Target, ribosomal large subunit pseudouridine synthase B: MQALKYTSREVNRNFRIKVSGLGIHELKGFTGFVGLVGSELANNLLDRAFRSRADKVECKLRRGLKITFYYK
Starting binder, the first incumbent: PSETERTIRRVLASDMSDEEAAEAIAAKAMRDGDLEVNMPGSKAEKEEFGRDMILALVRILRANGFPPPGANQ

In silico complex, binder last:
């Protein structure tokens, strides 16, 4: 069973992921993110981001490709 | 253009599974020193998070049709 761990209104409203550098792609809403990447991956990423206590997490690849993970 | 970007485009266009594609991209990025994870944590924790973020990237980009069909048109 793959339950949505982070389905509160506040988490879903605050969640977005932005990809830049291969065009601009933005996904708003945790539920939509779960639909694209699967609940196991989505929950693991969000759990680790919350445990880090950072306000946001960025992954950068050289030459400007950037994935920014907003969750608060 | 970086070899990581070329690898991303080639790998996303291939028949690799999302998991295989993500591992290929992550391995290339780490070997070339191209992956930076701006998150508190150990090097190992940041690399594990980075690998999983690259898998999410692959799934998002492929769901959006990247690379676009007929990119040379």
């Amino acid at each position: 069973m793959q339950a949505l761990k982070y389905t509160s209104r506040e988490v879903n409203r605050n969640f977005r992921i932005k990809v830049s550098g291969l065009g601009i792609h933005e996904l708003k809403g945790f539920t939509g993110f779960v639909g694209l990447v699967g609940s196991e991956l989505a929950n693991n990423l969000l759990d680790r981001a919350f445990r880090s206590r950072a306000d946001k997490v960025e992954c950068k690849l050289r030459r400007g490709l950037k994935i920014t993970f907003y969750y608060k | 253009p970086s070899e990581t970007e070329r690898t991303i485009r080639r790998v996303l266009a291939s028949d690799m599974s999302d998991e295989e594609a993500a591992e290929a991209i992550a391995a290339k990025a780490m070997r070339d020193g191209d992956l930076e994870v701006n998150m508190p944590g150990s090097k190992a924790e940041k690399e594990e998070f980075g690998r999983d973020m690259i898998l999410a990237l692959v799934r998002i980009l492929r769901a959006n049709g990247f690379p676009p069909p007929g990119a040379n048109q």
The structures are computed, and whether each change raises, lowers or preserves binding was likewise judged by computation, not measured.

Q: Round 1 makes three mutations in the binder: D34E, A56Y and L61I. D34, in a loop, pairs backbone to backbone with the target's R62 and also rests against it. A56, on helix 3, touches the target's F33, and L61, further along that helix, touches H25. What happens to predicted binding?

A: It is reduced, and the incumbent stays. E34 keeps both contacts with R62. Y56 reaches I17, F33, L36 and V37, while I61 moves to I24. Nearby, the binder's R59 no longer packs against V37, and I60 gives up I17 and F33. Perhaps the large tyrosine gains its contacts by crowding its neighbours, though three mutations came together.

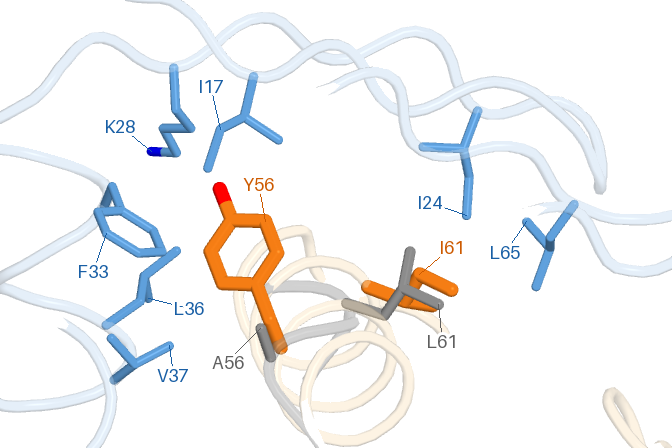
Close-up of A56Y and L61I near the target's F33, L36 and V37, with the old side chains gray, the new ones orange and the target's residues blue. Only one of the repeated predictions is pictured each time, with dashes for its possible hydrogen bonds; the description keeps to bonds found in a majority of the models.

Q: Round 2 returns to the starting binder and tries I8M, L35F and M39S. I8, on helix 1, lies lightly against the target's L22, L61 and L65. L35, on the binder's strand, covers L61. M39, in the loop after it, sits on S52 and V57. Is this an improvement?

A: No, the trio is predicted to be deleterious and is dropped. M8 settles on L61 and L65, F35 shifts to C59, and S39 hydrogen-bonds to R48 while still touching V57. The binder's E48 and D52 both lose their salt bridges with R48. One likely cost is that a small, polar serine offers V57 less nonpolar surface than methionine did.

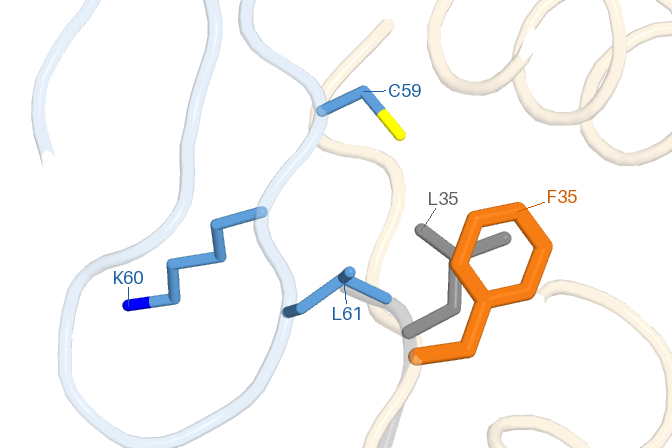
Close-up of L35F with the target's C59, K60 and L61.

Q: Round 3 tests E36D, L55A and I60V on the same incumbent. E36, on the strand, pairs backbone to backbone with the target's K60. L55 and I60 are on helix 3, the first against L41 and the second against I17 and F33. Does trimming these side chains matter?

A: Predicted binding is essentially unchanged, so the incumbent stays. D36 keeps the backbone pairing, A55 has only slight contact with L41, and V60 now meets V19 and L36. The new contacts of V60 may offset what the smaller alanine gives up, but the round cannot separate the two.

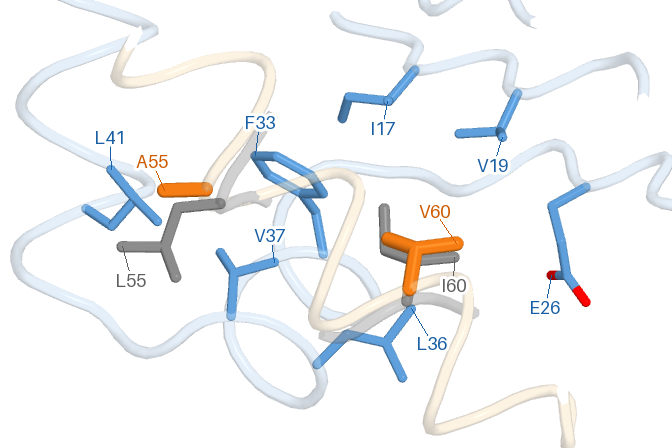
Close-up of I60V and L55A, with the target's V19, F33, L36 and L41 among the residues drawn.

Q: Round 4 combines T4L, D15P and E36I. T4, on helix 1, touches the target's L61. D15 is in a loop with no steady target contact. E36 has its backbone pairing with K60. How does the trio fare?

A: Predicted binding is improved, and all three mutations are carried forward. L4 still touches L61, P15 remains clear of the target, and I36 keeps the backbone pairing while its side chain now lies along K60. The salt bridge from E48 to R48 gives way to a hydrogen bond from E48's backbone. The contacts do not show which mutation is responsible.

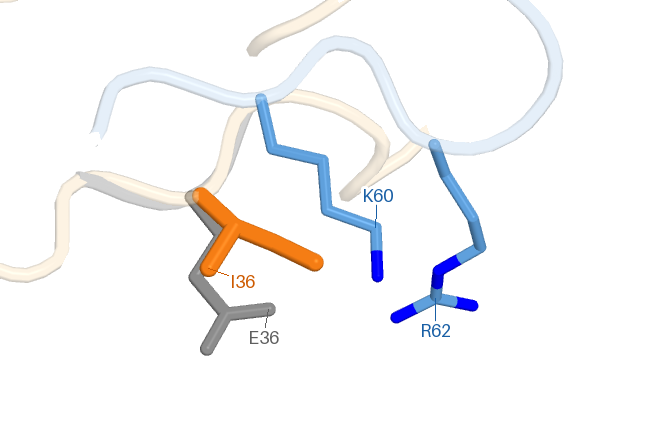
Close-up of E36I with the target's K60 and R62.

Q: Round 5 puts N38D, P40I and A56G into the new incumbent. N38, on the strand, pairs with the target's E58 through its backbone and adds a side-chain hydrogen bond. P40, in a loop, covers S52 and A54. A56 now touches F33 and V37. What should we expect?

A: Predicted binding is reduced by a large margin, and the mutations are discarded. D38 keeps the backbone pairing but sets a negative charge close to the negative E58. I40 has no steady contact, and G56 only grazes V37 and L41. Repulsion between D38 and E58 is a plausible contributor, alongside the lost packing.

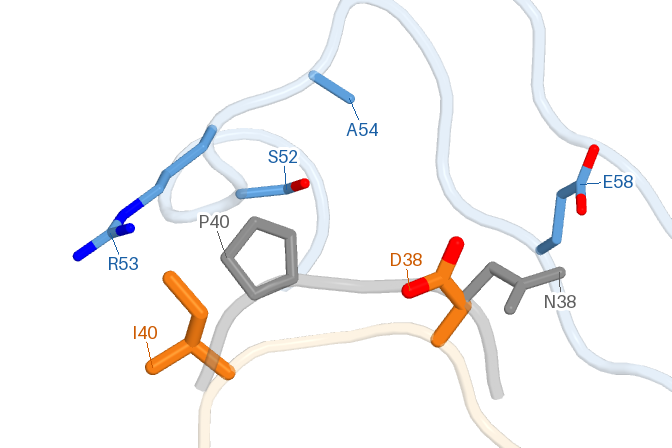
Close-up of N38D and P40I with the target's S52, R53, A54 and E58.

Q: Round 6 tries I8N, I36E and M53I. I8 touches the target's L22, and I36 has its backbone pairing and side-chain contact with K60. M53, on helix 3, sits among L45, C59, I67 and F69. Is the trade worthwhile?

A: The set is predicted to be strongly deleterious, and the incumbent holds. N8 has no steady contact. E36 keeps its place and gains a salt bridge with K60, while I53 touches the same four residues as M53 did. The polar asparagine probably suits the nonpolar ground near L22 poorly, but a change of shape at position 53 could also matter.

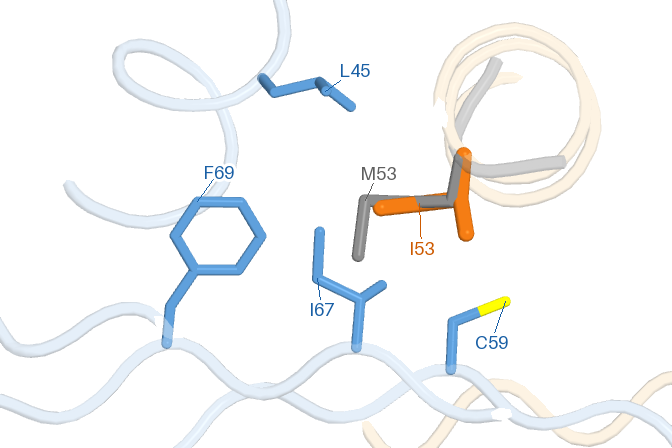
Close-up of M53I with the target's L45, C59, I67 and F69.

Q: Round 7 brings D34E, M39L and N64R. D34 is paired with the target's R62, M39 covers S52 and V57, and N64, at the end of helix 3, hydrogen-bonds to E26. Do these mild-looking swaps help?

A: They do not: predicted binding is reduced, and none is kept. E34 repeats the contacts of D34, L39 keeps V57 but not S52, and the side chain of R64 bonds to the backbone of E26. I36 also loses its packing against K60. These changes are small, and the contacts do not clearly explain the result.

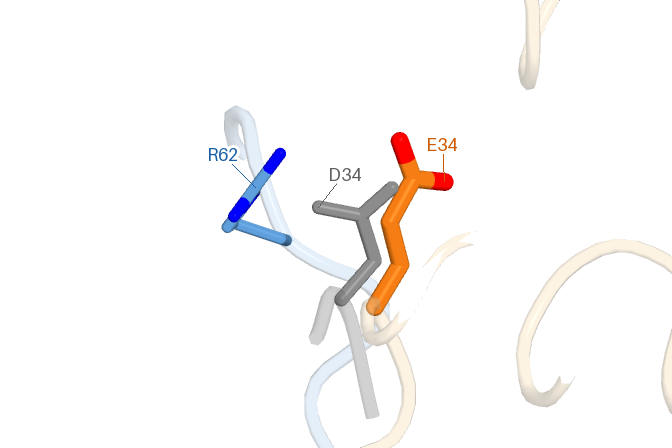
Close-up of D34E with the target's R62.

Q: Round 8 replaces D34 with leucine (D34L) and adds I54V and L57M. D34 still pairs with the target's R62. On helix 3, I54 touches L61, and L57 covers L65 and I67. Does the incumbent survive?

A: It is replaced, because this trio is predicted to be beneficial; all three mutations go forward. L34 keeps the backbone pairing and the contact with R62. V54 has only slight contact with L61, but M57 spans C59, L61, L65 and I67. That wider nonpolar contact is a likely source of the gain, though the mutations were not tested apart.

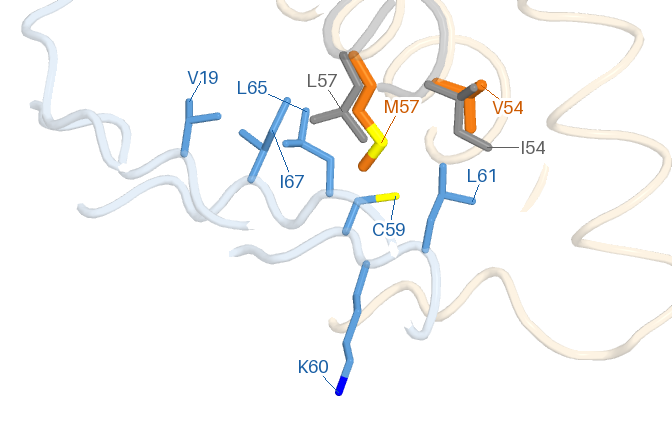
Close-up of L57M and I54V, with the target's C59, L61, L65 and I67 among the residues drawn.

Q: Round 9 enlarges helix 3 with G50I and M57W, and reshapes it with L55I. G50 lies lightly against the target's C59, L55 touches L41, and M57 has the four contacts just described. Is bigger better?

A: Not here: predicted binding falls far below the incumbent's, which stays. I50 has no steady contact, I55 keeps L41, and W57 touches C59, K60, L61 and I67 but loses L65. The likeliest problem is size, with bulky side chains forced into a closely packed face.

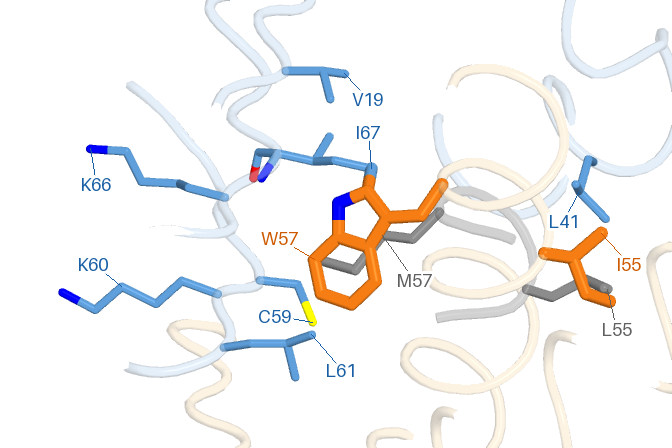
Close-up of M57W and L55I, with the target's L41, C59, L61 and I67 among the residues drawn.

Q: Round 10 introduces F49S, A56V and F66Y. F49, on helix 3, packs against the target's L45, R48 and V57. A56 touches V37, and F66, in the loop after the helix, touches L22. Which way does the prediction go?

A: Sharply down, so the incumbent is unchanged. S49 hydrogen-bonds to R48 but gives up L45 and V57. V56 gains F33, L41 and I67, and Y66 stays on L22. The simplest inference is that a small polar serine cannot replace the nonpolar surface of phenylalanine, even with the added contacts of V56.

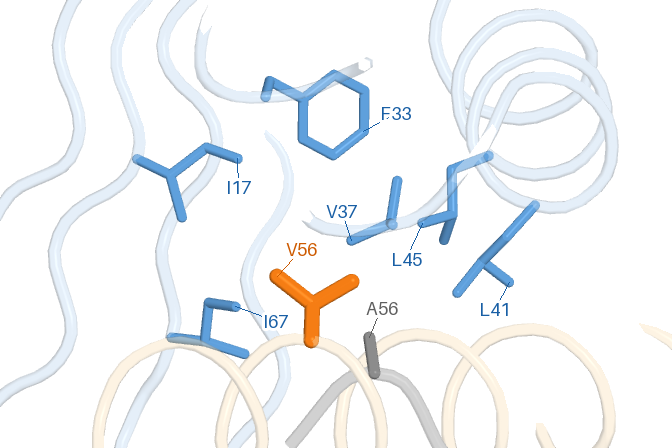
Close-up of A56V, with the target's F33, V37, L41 and I67 among the residues drawn.

Q: Round 11 tests E5Y, L34H and F49Y. E5, on helix 1, touches the target's L22, L34 is paired with R62, and F49 has the contacts named in the previous round. Can the interface take these changes?

A: They are predicted to be strongly deleterious, and none is kept. The model does not place this variant reliably against the target, so there are no new contacts to interpret. F49Y adds a polar group to a side chain in largely nonpolar surroundings, which may hurt, but nothing here separates it from the other two.

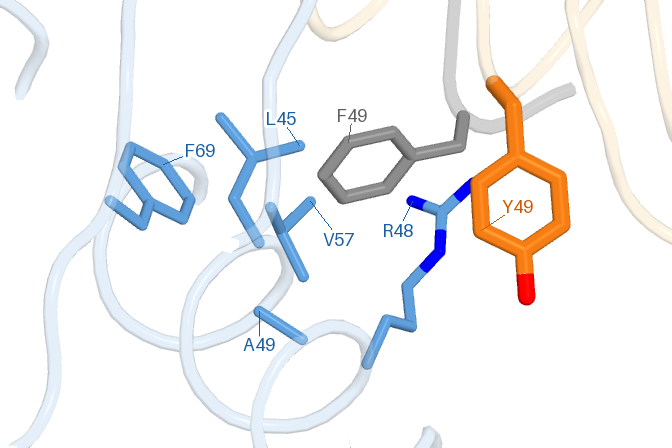
Close-up of F49Y, laid onto the earlier design's pose, with the target's L45, R48, A49, V57 and F69.

Q: Round 12 installs L34Y, M39W and E48W. L34 is paired with the target's R62, M39 covers S52 and V57, and E48, on helix 3, makes a backbone hydrogen bond to R48. Do three aromatic side chains strengthen the interface?

A: No; predicted binding is much reduced, and the incumbent remains. Y34 keeps both contacts with R62, and W39 adds R48 to S52 and V57. W48, however, has little contact with R48, and P40, A56 and I60 each lose a contact elsewhere. Removing a negative charge beside the positive R48 may be part of the cost.

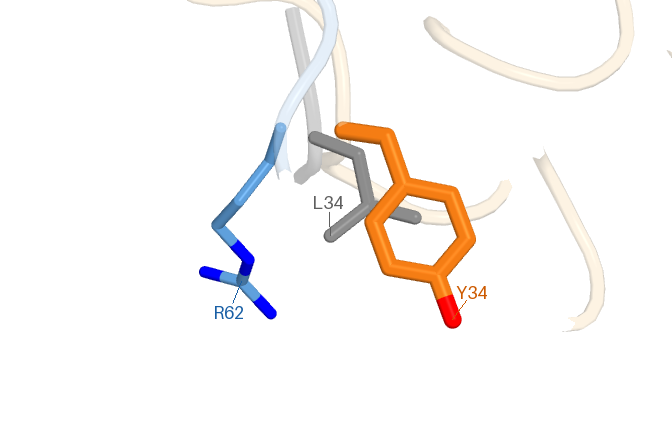
Close-up of L34Y with the target's R62.

Q: Round 13 makes the binder more polar with L4Q, I36E and E48D. L4 touches the target's L61, I36 pairs with K60 and lies along it, and E48 has its backbone bond to R48. Is that a sound exchange?

A: By prediction, yes: binding is improved, and all three mutations join the incumbent. Q4 moves to R63, E36 keeps both contacts with K60, and D48 forms a salt bridge with R48. Acidic side chains beside K60 and R48 offer matching charge, a reasonable but unisolated explanation.

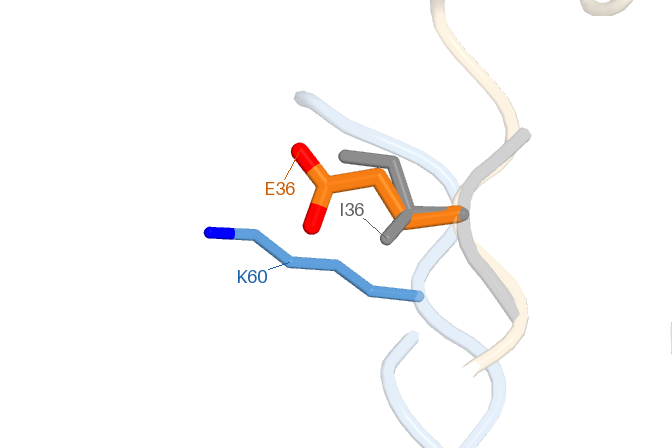
Close-up of I36E with the target's K60.

Q: Round 14 alters the strand with L35I, V37M and N38F. L35 covers the target's C59 and L61, V37 has slight contact with E58 and C59, and N38 holds E58 by backbone and side chain. Does more nonpolar surface pay off?

A: The prediction is a large loss, so nothing is carried forward. I35 keeps its contacts and M37 packs against C59. F38 retains the backbone pairing and touches E58 and K60, but its side chain cannot hydrogen-bond to E58 as asparagine did. That lost polar contact is a likely factor.

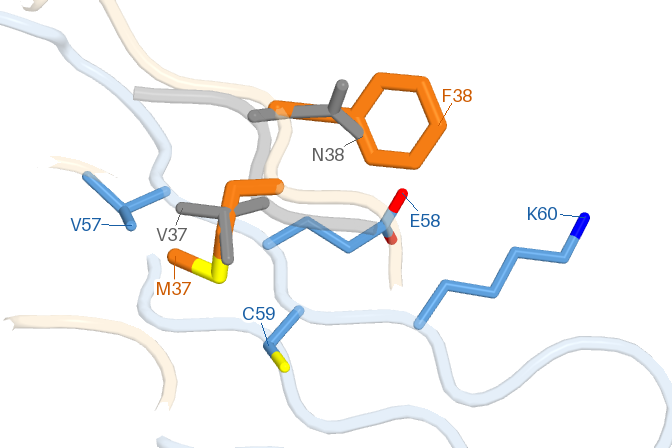
Close-up of N38F and V37M with the target's V57, E58, C59 and K60.

Q: Round 15 tries E5A, I25G and L35F. E5 touches the target's L22, I25, on helix 2, just reaches L61, and L35 covers C59 and L61. What is the effect?

A: Predicted binding is again far lower, and the incumbent stays. A5 still touches L22, G25 has no steady contact, and F35 adds K60 to C59 and L61. N38 also loses its side-chain bond to E58. Glycine leaves unfilled the space isoleucine occupied, which may weaken the binder's own packing, but the cause is not isolated.

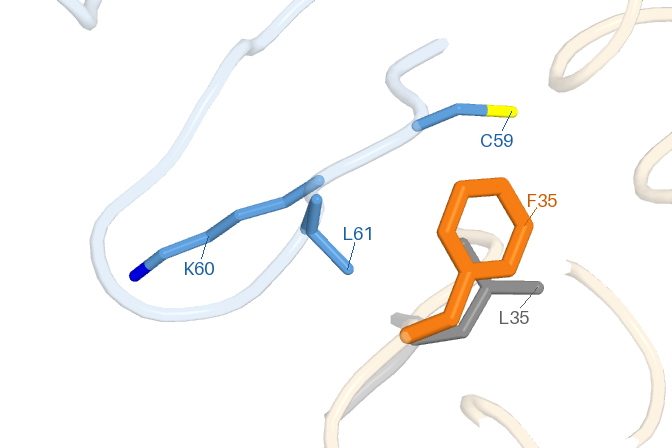
Close-up of L35F with the target's C59, K60 and L61.

Q: Round 16 combines N38Y, F49H and M57D. N38 is bonded to the target's E58, F49 packs against L45, R48, V57 and F69, and M57 covers C59, L61, L65 and I67. Can these positions accept such different side chains?

A: The trio is predicted to be strongly deleterious and is rejected. The modelled complex is too uncertain to read new contacts from. Placing a charged aspartate where methionine met mostly nonpolar residues is a probable cost, though the other two mutations may contribute.

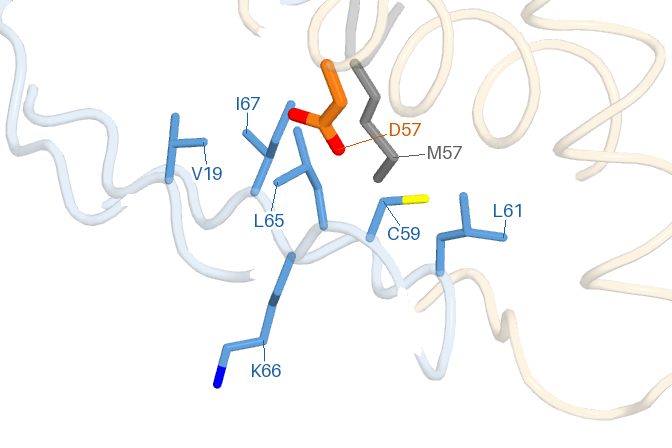
Close-up of M57D, laid onto the earlier design's pose, with the target's C59, L61, L65 and I67 among the residues drawn.

The overall best is therefore the incumbent from round 13, predicted to bind far better than the start. It differs from the start by T4Q, D15P, D34L, E48D, I54V and L57M; position 36 is glutamate again.
Best design: PSEQERTIRRVLASPMSDEEAAEAIAAKAMRDGLLEVNMPGSKAEKEDFGRDMVLAMVRILRANGFPPPGANQ

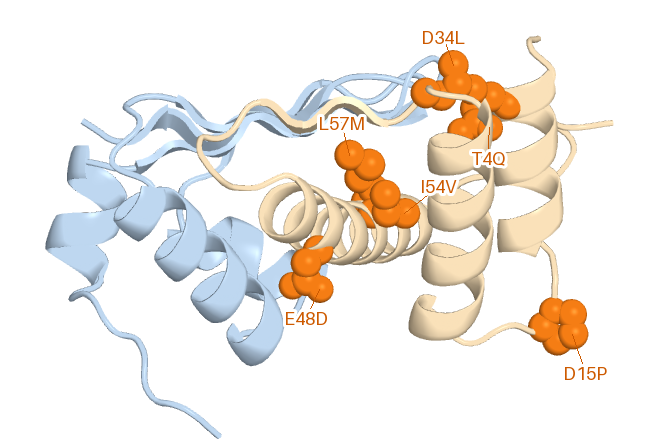
The whole final complex, target pale blue and binder pale orange, with side chains that differ from the start as orange spheres.

What does this target want from a binder? The predictions favor a strand whose backbone pairs with the target's E58, K60 and R62, and a helix that covers its nonpolar surface. On the strand, N38 suits E58: aspartate, phenylalanine and tyrosine there all appeared in heavily losing rounds. Position 36 is more tolerant, since glutamate and isoleucine each feature in an improved design. L34 keeps the pairing with R62 without needing a charge.

On helix 3, F49 and M53 call for nonpolar side chains of the right shape, and M57 for a long, slender one; tryptophan and aspartate at 57 both came with large losses. A56 is best left small but not reduced to glycine, while L55 may tolerate trimming. Near R48, acidic residues at 48 and 52 fit the charge. In the adjoining loop, M39 is favored over serine, leucine or tryptophan. What to avoid is negative charge near E58, polar replacements on the nonpolar face, and bulk where the helix is already close. Since every round changed three residues at once, these are leanings, not isolated effects.